Side-chain swaps in a nanobody directed at a Streptomyces LacI family regulator

The nanobody covers a largely nonpolar surface of its target, a LacI family DNA-binding transcriptional regulator from Streptomyces. This surface comprises a valine-rich strand, a nearby helix rich in alanine, and adjoining loops. All structures and binding effects described here are predicted by computation, and none has been measured in a laboratory.

Target sequence: MTAEGRRPTLRDIAQRCGISEAAASFALNGRPGVSEATRRRVLDVVQELDWTPHPAARALTGAGSSTVGFVVARDARDVGTELFFHRLMTGMQTVLSGRHYGLLFQVVACVEEEIATYRRWRHEGRVDGVVLVDLRQDDPRPAAVAALGLLVVVAGG

Starting nanobody sequence: QVQLQESGGGLVAAGGSLRLSCAASGNTSSIYGMGWYRQAPGKERELVASISRGGSTYYADSVKGRFTISRDNAKNTVYLAMASLKPEDTAVYYCAALAIDPDSFYGPVYILRTYWGQGTQVTVSS

This is the structural model for those sequences.
């Protein structure tokens, strides 16, 4: 069952369209650098694949805000200089843009403020789920977010 | 996958005590936290208490000071000690584990899923 199933990926989209993963990402993100024919072909494939989505994608497409939250508990100066953060944002946008999902982003000072932000967003109906990064030993965030009823996505391990 | 088995429910008089147990099996190394939910007839399932991998705990306001959650990591078992029980605590109590969904991997990304036990009835008579 699980060994036979494979969720569609950016690579799968690119392969089906006969283009590079970069070109598929540009088409999904609405960036210049791909032809209109290529963009249309990519979007058609994404729509076809989205009809039988991975459980993760199905959870994100529920009747909600069409928005994923992402909060980083860091000094803002550190966020602007870290290669890891840059690569993470790019990767998330590639996945989210294929489903017309927005990303709500905020930088806060500490993990307590991060959790408070998720609670506020849940109360305000702003997000369907959140992305957690830099999971630590004894991390309080996954359980706190799950208790709010939000989808919990972990990125980067 | 993670499997959960609850035990310890039953009938108890108001003011009494009860201790629930939940044993986890399967891919227990993927568990980020465990907890107890309850569902009274006609009501939504609500979080009662939880404990993280590192021991941090949470309690719903309605049970603070009366319930204690604890964990035996060697046995992969979580306990809910319930004291000063009230008739409004009557419900089916479900063990829950927040763990990695092994079918959700997509590059470096994955989803945490809540796994449930079958539930154990707690009835508090007035």
């Amino acid at each position: 069952m699980t060994a036979e199933g494979r969720r569609p990926t950016l690579r799968d989209i690119a392969q089906r369209c006969g283009i590079s993963e970069a070109a598929a990402s540009f088409a999904l993100n609405g960036r210049p650098g791909v032809s209109e024919a290529t963009r249309r072909r990519v979007l058609d494939v994404v729509q076809e694949l989205d009809w039988t989505p991975h459980p993760a994608a199905r959870a994100l497409t529920g009747a909600g805000s069409s928005t994923v939250g992402f909060v980083v508990a860091r000094d803002a100066r550190d966020v602007g200089t870290e290669l890891f953060f840059h690569r993470l944002m790019t990767g998330m946008q590639t996945v989210l843009s294929g489903r017309h999902y927005g990303l709500l982003f905020q930088v806060v000072a500490c993990v307590e403020e991060e959790i408070a932000t998720y609670r506020r967003w849940r109360h305000e109906g702003r997000v369907d789920g959140v992305v957690l990064v830099d999971l630590r030993q004894d991390d309080p965030r996954p359980a706190a977010v799950a208790a709010l009823g939000l989808l919990v996505v972990v990125a980067g391990g | 996958q993670v499997q959960l088995q609850e035990s310890g429910g039953g009938l108890v008089a108001a003011g009494g005590s009860l201790r629930l147990s939940c044993a986890a099996s399967g891919n227990t190394s993927s568990i980020y936290g465990m907890g107890w939910y309850r569902q009274a007839p006609g009501k939504e399932r609500e979080l009662v208490a939880s404990i993280s991998r590192g021991g941090s705990t949470y309690y719903a306001d309605s049970v603070k000071g009366r319930f204690t959650i604890s964990r035996d990591n060697a046995k992969n078992t979580v306990y809910l000690a319930m004291a000063s029980l009230k008739p409004e605590d009557t419900a089916v109590y479900y063990c829950a584990a927040l763990a990695i969904d092994p079918d959700s991997f997509y590059g470096p990304v994955y989803i945490l899923r809540t796994y449930w036990g079958q539930g154990t009835q707690v009835t508090v008579s007035s």

Numbering runs sequentially along each chain and follows no antibody scheme. In the starting model, binder CDR3 lies alongside the target strand, with Pro108, Tyr110 and Leu112 forming backbone-to-backbone hydrogen bonds to target Gly156, Val154 and Val152, respectively. Each candidate is made from, and compared with, the best design so far, called the template. Residues belong to the binder unless identified as the target's.

(1) The swaps p.Gly33Ile + p.Phe105Tyr are predicted to weaken binding. Neither Gly33 in CDR1 nor Phe105 in CDR3 holds a steady contact with the target, and the candidate cannot be placed with confidence, so contacts do not explain the loss. The starting design remains the template.

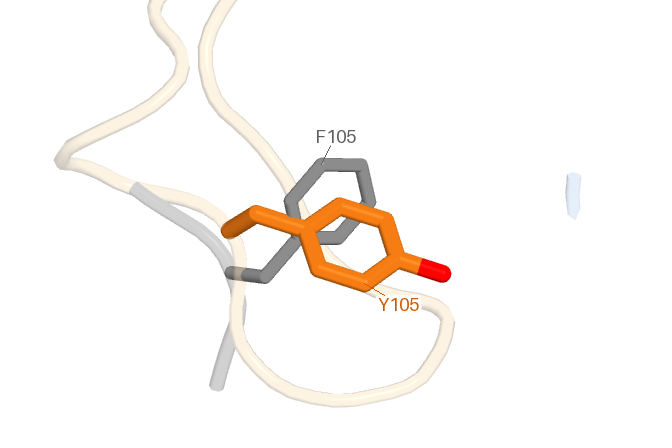
The p.Phe105Tyr swap, with the old side chain gray and the new one orange; target residues, blue in close-ups, are too distant to appear here. Throughout, dashed lines are the polar contacts of just the one model drawn; the text goes by what most predictions agree on, which may be fewer bonds.

(2) With p.Tyr32Val + p.Arg53Asn + p.Tyr106Met, predicted affinity is much lower. In the template, CDR1 Tyr32 rests against target Leu135, CDR3 Tyr106 grazes target Val95, and CDR2 Arg53 has no lasting partner. No reliable binding arrangement emerges for the candidate, and the effects of the three swaps cannot be separated.

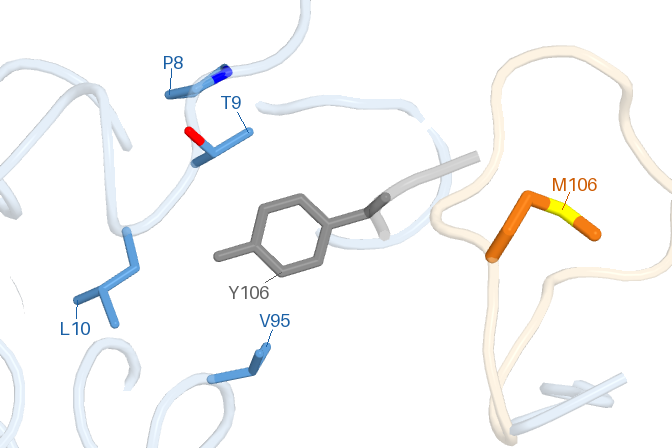
The p.Tyr106Met swap, overlaid on the template's pose, with target Pro8, Thr9, Leu10 and Val95.

(3) A large predicted loss follows p.Tyr106Leu + p.Leu112Tyr. Tyr106 is peripheral, but Leu112 nestles among target Pro142, Val152 and Val154 while its backbone pairs with the strand. A bulkier aromatic ring may fit this nonpolar patch poorly, although the candidate's placement is too uncertain to show a clash.

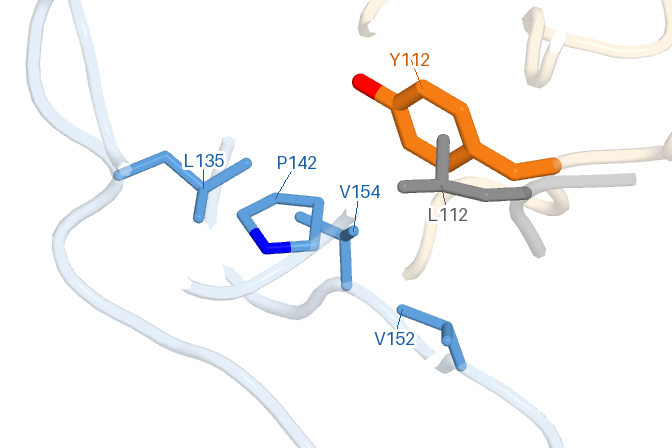
The p.Leu112Tyr swap, superposed on the template's pose, with target Leu135, Pro142, Val152 and Val154.

(4) The CDR3 swaps p.Asp103Glu + p.Tyr110Glu + p.Leu112Asp are predicted to destabilize the complex greatly. Originally, the Asp103 backbone hydrogen-bonds to target Arg7, while Tyr110 and Leu112 cover the strand's valines. The candidate has no dependable pose. Burying carboxylates against valines would strip away their water without supplying polar partners, a plausible cause of the loss.

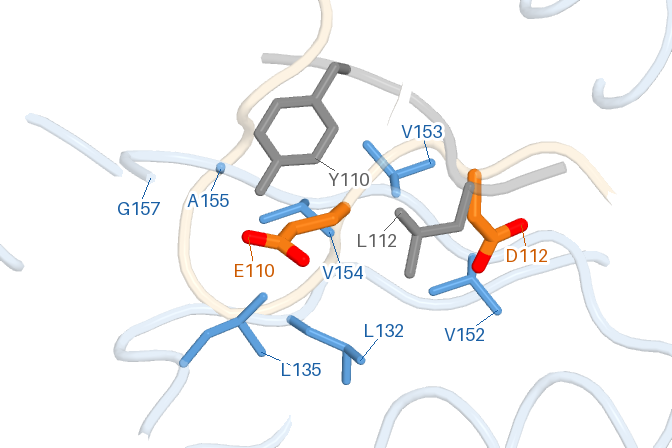
The p.Tyr110Glu + p.Leu112Asp swaps, laid onto the template's pose, near target Leu132, Leu135 and Val152 to Ala155.

(5) The candidate carrying p.Tyr32Asn + p.Val109Ile + p.Tyr110Arg is far less likely to bind, by the model. The three original side chains lie against target Leu135, Ala155 and Val154, respectively. Altering these packing contacts together may be too disruptive, but without a credible model of the new complex no single swap can be blamed.

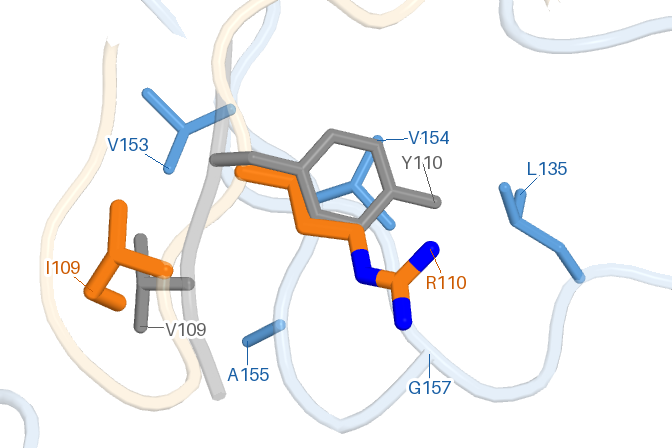
The p.Val109Ile + p.Tyr110Arg swaps, overlaid on the template's pose, with target Leu135, Val153, Val154, Ala155 and Gly157.

(6) For p.Tyr32Ser + p.Ser104Asn + p.Tyr106Arg, predicted affinity is far lower. Of the replaced residues, only Tyr32 makes substantial contact, with target Leu135; CDR3 Ser104 has no steady partner and Tyr106 only brushes the target. The candidate's position is unresolved, leaving the cause open.

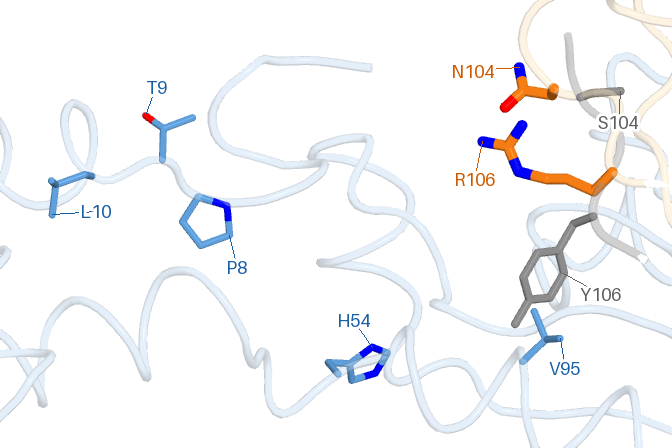
The p.Ser104Asn + p.Tyr106Arg swaps with target Pro8, Thr9, Leu10, His54 and Val95.

(7) Combining p.Gly55Asn + p.Ser104Leu + p.Tyr110His is predicted to weaken binding sharply. CDR2 Gly55 lies just within reach of target Asp138, so the main side-chain contact at stake is that of Tyr110 with target Val154. The smaller, more polar histidine may cover valine less well, though no trustworthy pose is available to check this.

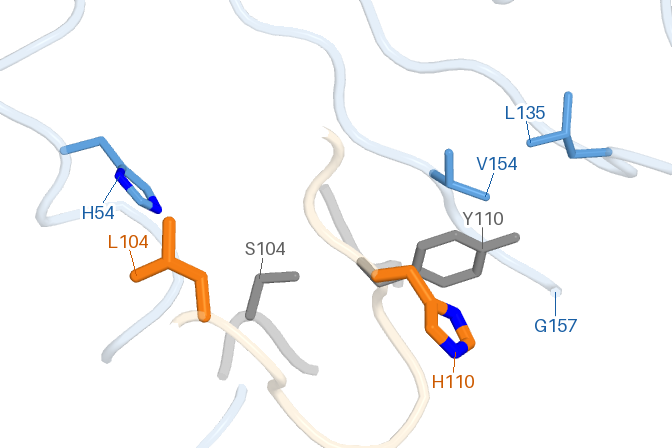
The p.Ser104Leu + p.Tyr110His swaps with target His54, Leu135, Val154 and Gly157.

(8) The adjacent swaps p.Pro108Ile + p.Val109Leu + p.Tyr110Leu give a large predicted loss. In the template this stretch runs along target Gly156, Ala155 and Val154; in the candidate it cannot be located reliably. All three replacements are hydrophobic, which suggests that strand pairing depends on shape as well as nonpolar character. The template is still the starting design.

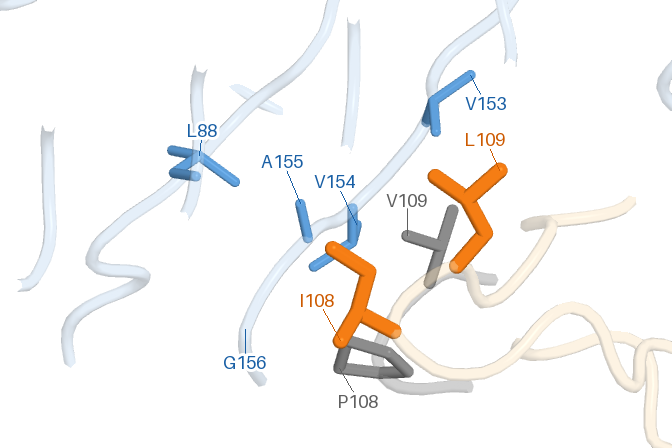
The p.Pro108Ile + p.Val109Leu swaps, superposed on the template's pose, with target Leu88 and Val153 to Gly156.

(9) With p.Tyr32Asn + p.Pro108Asp + p.Tyr110Arg, predicted affinity is higher, and this candidate becomes the template. Asp108 and Arg110 preserve the backbone bonds to target Gly156 and Val154. Arg110 gives up packing against target Val154 but hydrogen-bonds to the backbone of target Gly156, while Asn32 only skims target Leu135 and Pro142. The binder shifts: framework Tyr37 now bonds to the backbone of target Ala143 and lies against target Ala146 and Ala147, while Leu98 leaves target Ala146 and Ile111 leaves target Leu151. Candidate 5 shares Asn32 and Arg110, so the different outcome traces to introducing Asp108, retaining Val109, or both.

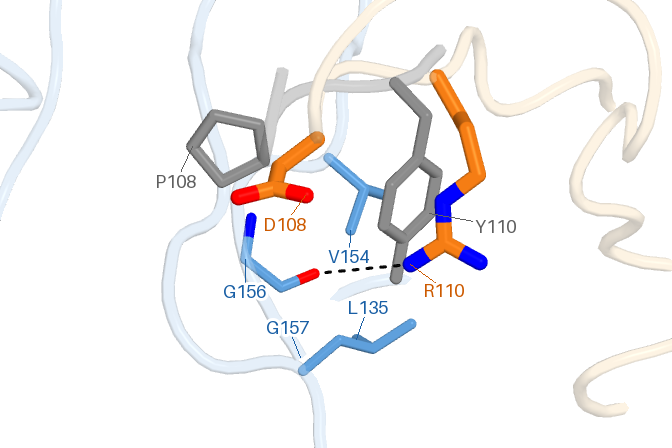
The p.Pro108Asp + p.Tyr110Arg swaps with target Leu135, Val154, Gly156 and Gly157.

(10) The reversions p.Asn32Tyr + p.Asp108Pro are predicted to destabilize the complex severely. The template's Asn32 makes only light contacts and its Asp108 backbone bonds to target Gly156, whereas the candidate has no convincing pose. Since it differs from the starting design only by Arg110, arginine alone does not account for the preceding gain. Asn32, Asp108 or both appear necessary alongside it.

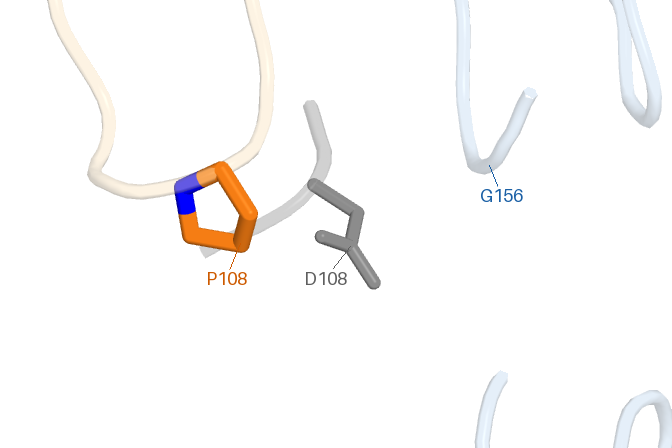
The p.Asp108Pro swap, laid onto the template's pose, beside target Gly156.

(11) The model makes p.Ser56Arg + p.Arg110Trp + p.Leu112Phe much less likely to bind. In the template, CDR2 Ser56 meets target Asp138, Arg110 bonds to target Val154 and Gly156, and Leu112 sits against target Pro142 and Val152. The new contacts cannot be assigned confidently. As in candidate 3, an aromatic ring at position 112 may be too large, although the other swaps also add bulk.

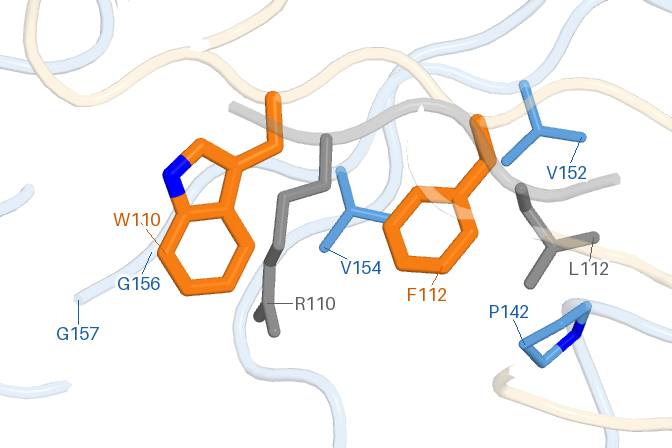
The p.Arg110Trp + p.Leu112Phe swaps with target Pro142, Val152, Val154, Gly156 and Gly157.

(12) The swaps p.Ser52Ala + p.Gly54Ala + p.Asp108Glu bring a large predicted loss. In CDR2, Ser52 and Gly54 each hydrogen-bond to the backbone of target Gln137; the alanines merely rest against target Asp138 and Gln137. Glu108 keeps the backbone bond to target Gly156, while Ile100 loses contact with target Leu135. The missing CDR2 bonds are a likely explanation, since alanine lacks both serine's hydroxyl and glycine's backbone freedom.

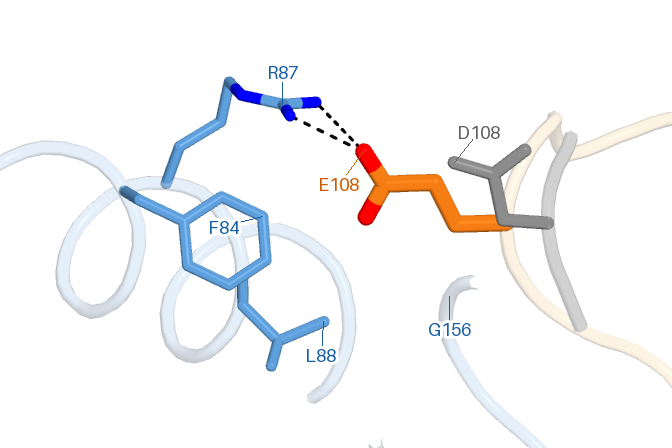
The p.Asp108Glu swap with target Phe84, Arg87, Leu88 and Gly156.

(13) In CDR2, p.Ser50Leu + p.Ser56Tyr is predicted to weaken binding greatly. Where Ser50 hardly reaches target Ala143, Leu50 covers target Ala143, Ala146 and Ala147, and position 56 moves from target Asp138 to Pro140. The pose changes, adding contacts from Leu47 and Tyr58, but Tyr37 loses its hydrogen bond and its packing. Leucine seems to displace Tyr37 from the alanine patch without making up for it.

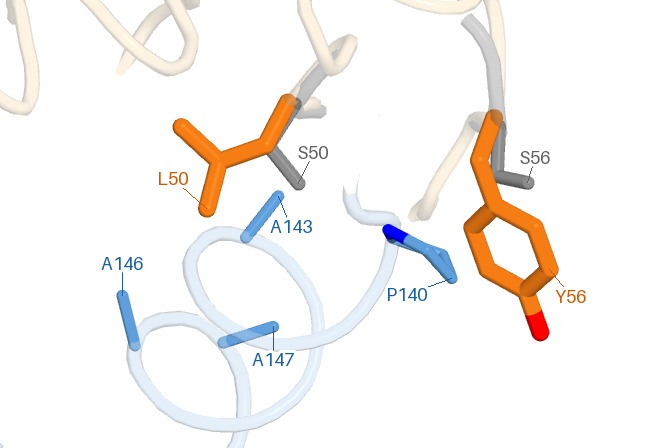
The p.Ser50Leu + p.Ser56Tyr swaps, with the old binder laid onto the new pose, near target Pro140, Ala143, Ala146 and Ala147.

(14) For p.Ser50Phe + p.Ile111Asp, predicted affinity is lower. Phe50 settles against target Ala143, but CDR3 position 111 exchanges packing against target Pro55 for glancing contact with target Val152 and Val153, poor neighbours for a charge. Tyr58 gains target Asp139 and Pro140, yet Ser52 loses its packing against target Asp138 and Arg53 its backbone bond to target Gln137. Either the charge or the loosened CDR2 could be responsible.

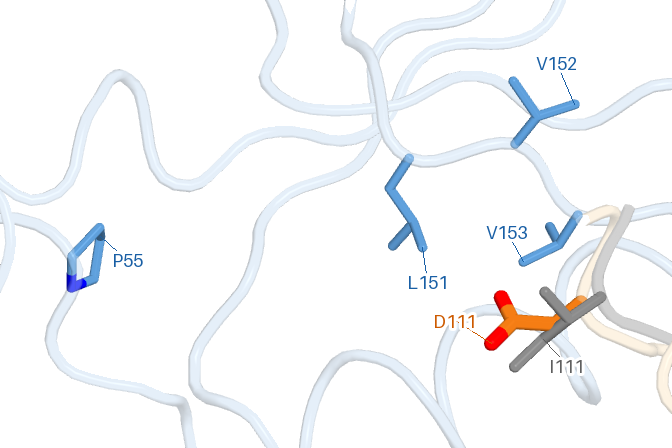
The p.Ile111Asp swap with target Pro55, Leu151, Val152 and Val153.

(15) The CDR3 swaps p.Leu98Val + p.Arg110Tyr are predicted to strengthen binding, and both enter the template. Val98 keeps leucine's contact with target Pro142 but not with Ala143. Tyr110 retains the backbone pairing and trades arginine's bond to target Gly156 for packing against target Val154. Ile111 regains target Leu151, while Ile100 loses target Leu135 and Val109 loses target Val153. An aromatic cover for the valine plausibly helps, but its effect is not isolated from that of Val98.

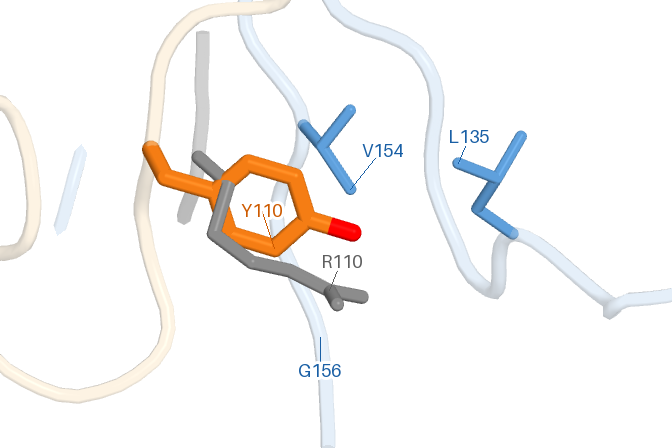
The p.Arg110Tyr swap with target Leu135, Val154 and Gly156.

(16) Introducing p.Ser52Tyr + p.Tyr106Leu + p.Ile111Met gives a predicted loss, and the template stands. Tyr52 spreads over target Asp138 to Pro140 but lacks serine's hydrogen bond to that aspartate, and Gly54 loses its bond to target Gln137. Leu106 gives up tyrosine's contact with target His54. Whereas Ile111 fits against target Pro55, Ala56 and Leu151, Met111 only grazes the strand. Each swap may therefore contribute.

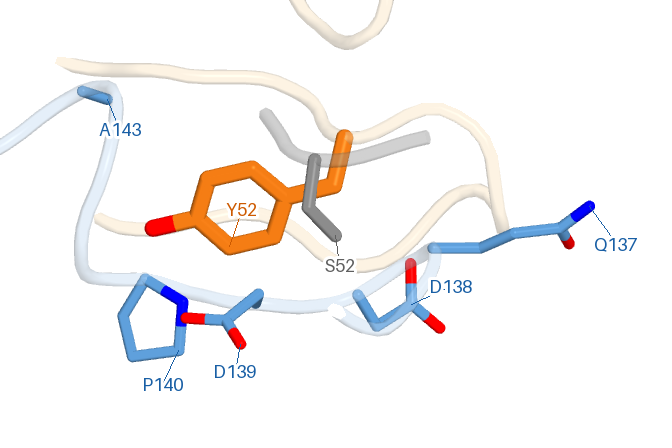
The p.Ser52Tyr swap with target Gln137, Asp138, Asp139, Pro140 and Ala143.

The best design overall is candidate 15, which differs from the start by p.Tyr32Asn + p.Leu98Val + p.Pro108Asp. Its predicted affinity is much higher than that of the starting design, and its interface is modelled with moderate confidence.

Final nanobody sequence: QVQLQESGGGLVAAGGSLRLSCAASGNTSSINGMGWYRQAPGKERELVASISRGGSTYYADSVKGRFTISRDNAKNTVYLAMASLKPEDTAVYYCAAVAIDPDSFYGDVYILRTYWGQGTQVTVSS

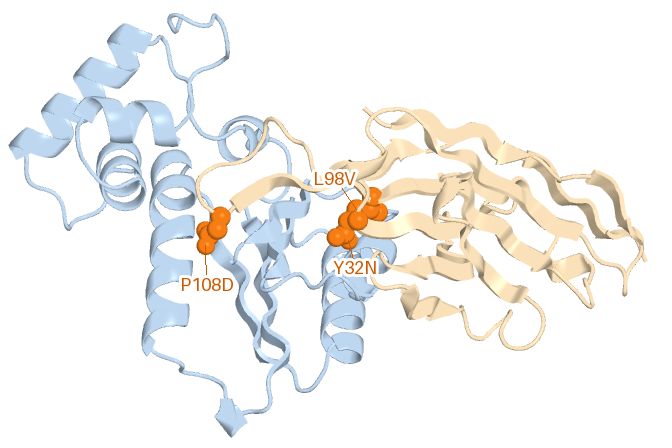
The whole final complex, with the target pale blue, the binder pale orange and the side chains that differ from the start as orange spheres.

Against this target, the predictions favor a CDR3 that pairs with target Gly156, Val154 and Val152 through the backbone of binder positions 108, 110 and 112. Its side chains should match the nonpolar surface: Val109 against target Ala155, Tyr110 over target Val154, Ile111 against target Pro55, Ala56 and Leu151, and Leu112 between target Pro142 and the valines. Asp108 with Asn32 is favored as a pair, as is Val98 with Tyr110, while arginine at 110 is tolerated only in some contexts.

Beyond the strand, the models favor small CDR2 residues (Ser52, Gly54 and Ser56) that hydrogen-bond to target Gln137 and Asp138, and a small residue at 50 beside the target alanines covered by framework Tyr37, Leu47 and Trp116. Predicted losses accompany aromatic residues at 112, acidic residues at 110 to 112, and bulky residues at 50, 52 or 56, although each appears only alongside other swaps. Extra packing that comes at the cost of existing hydrogen bonds is likewise disfavored.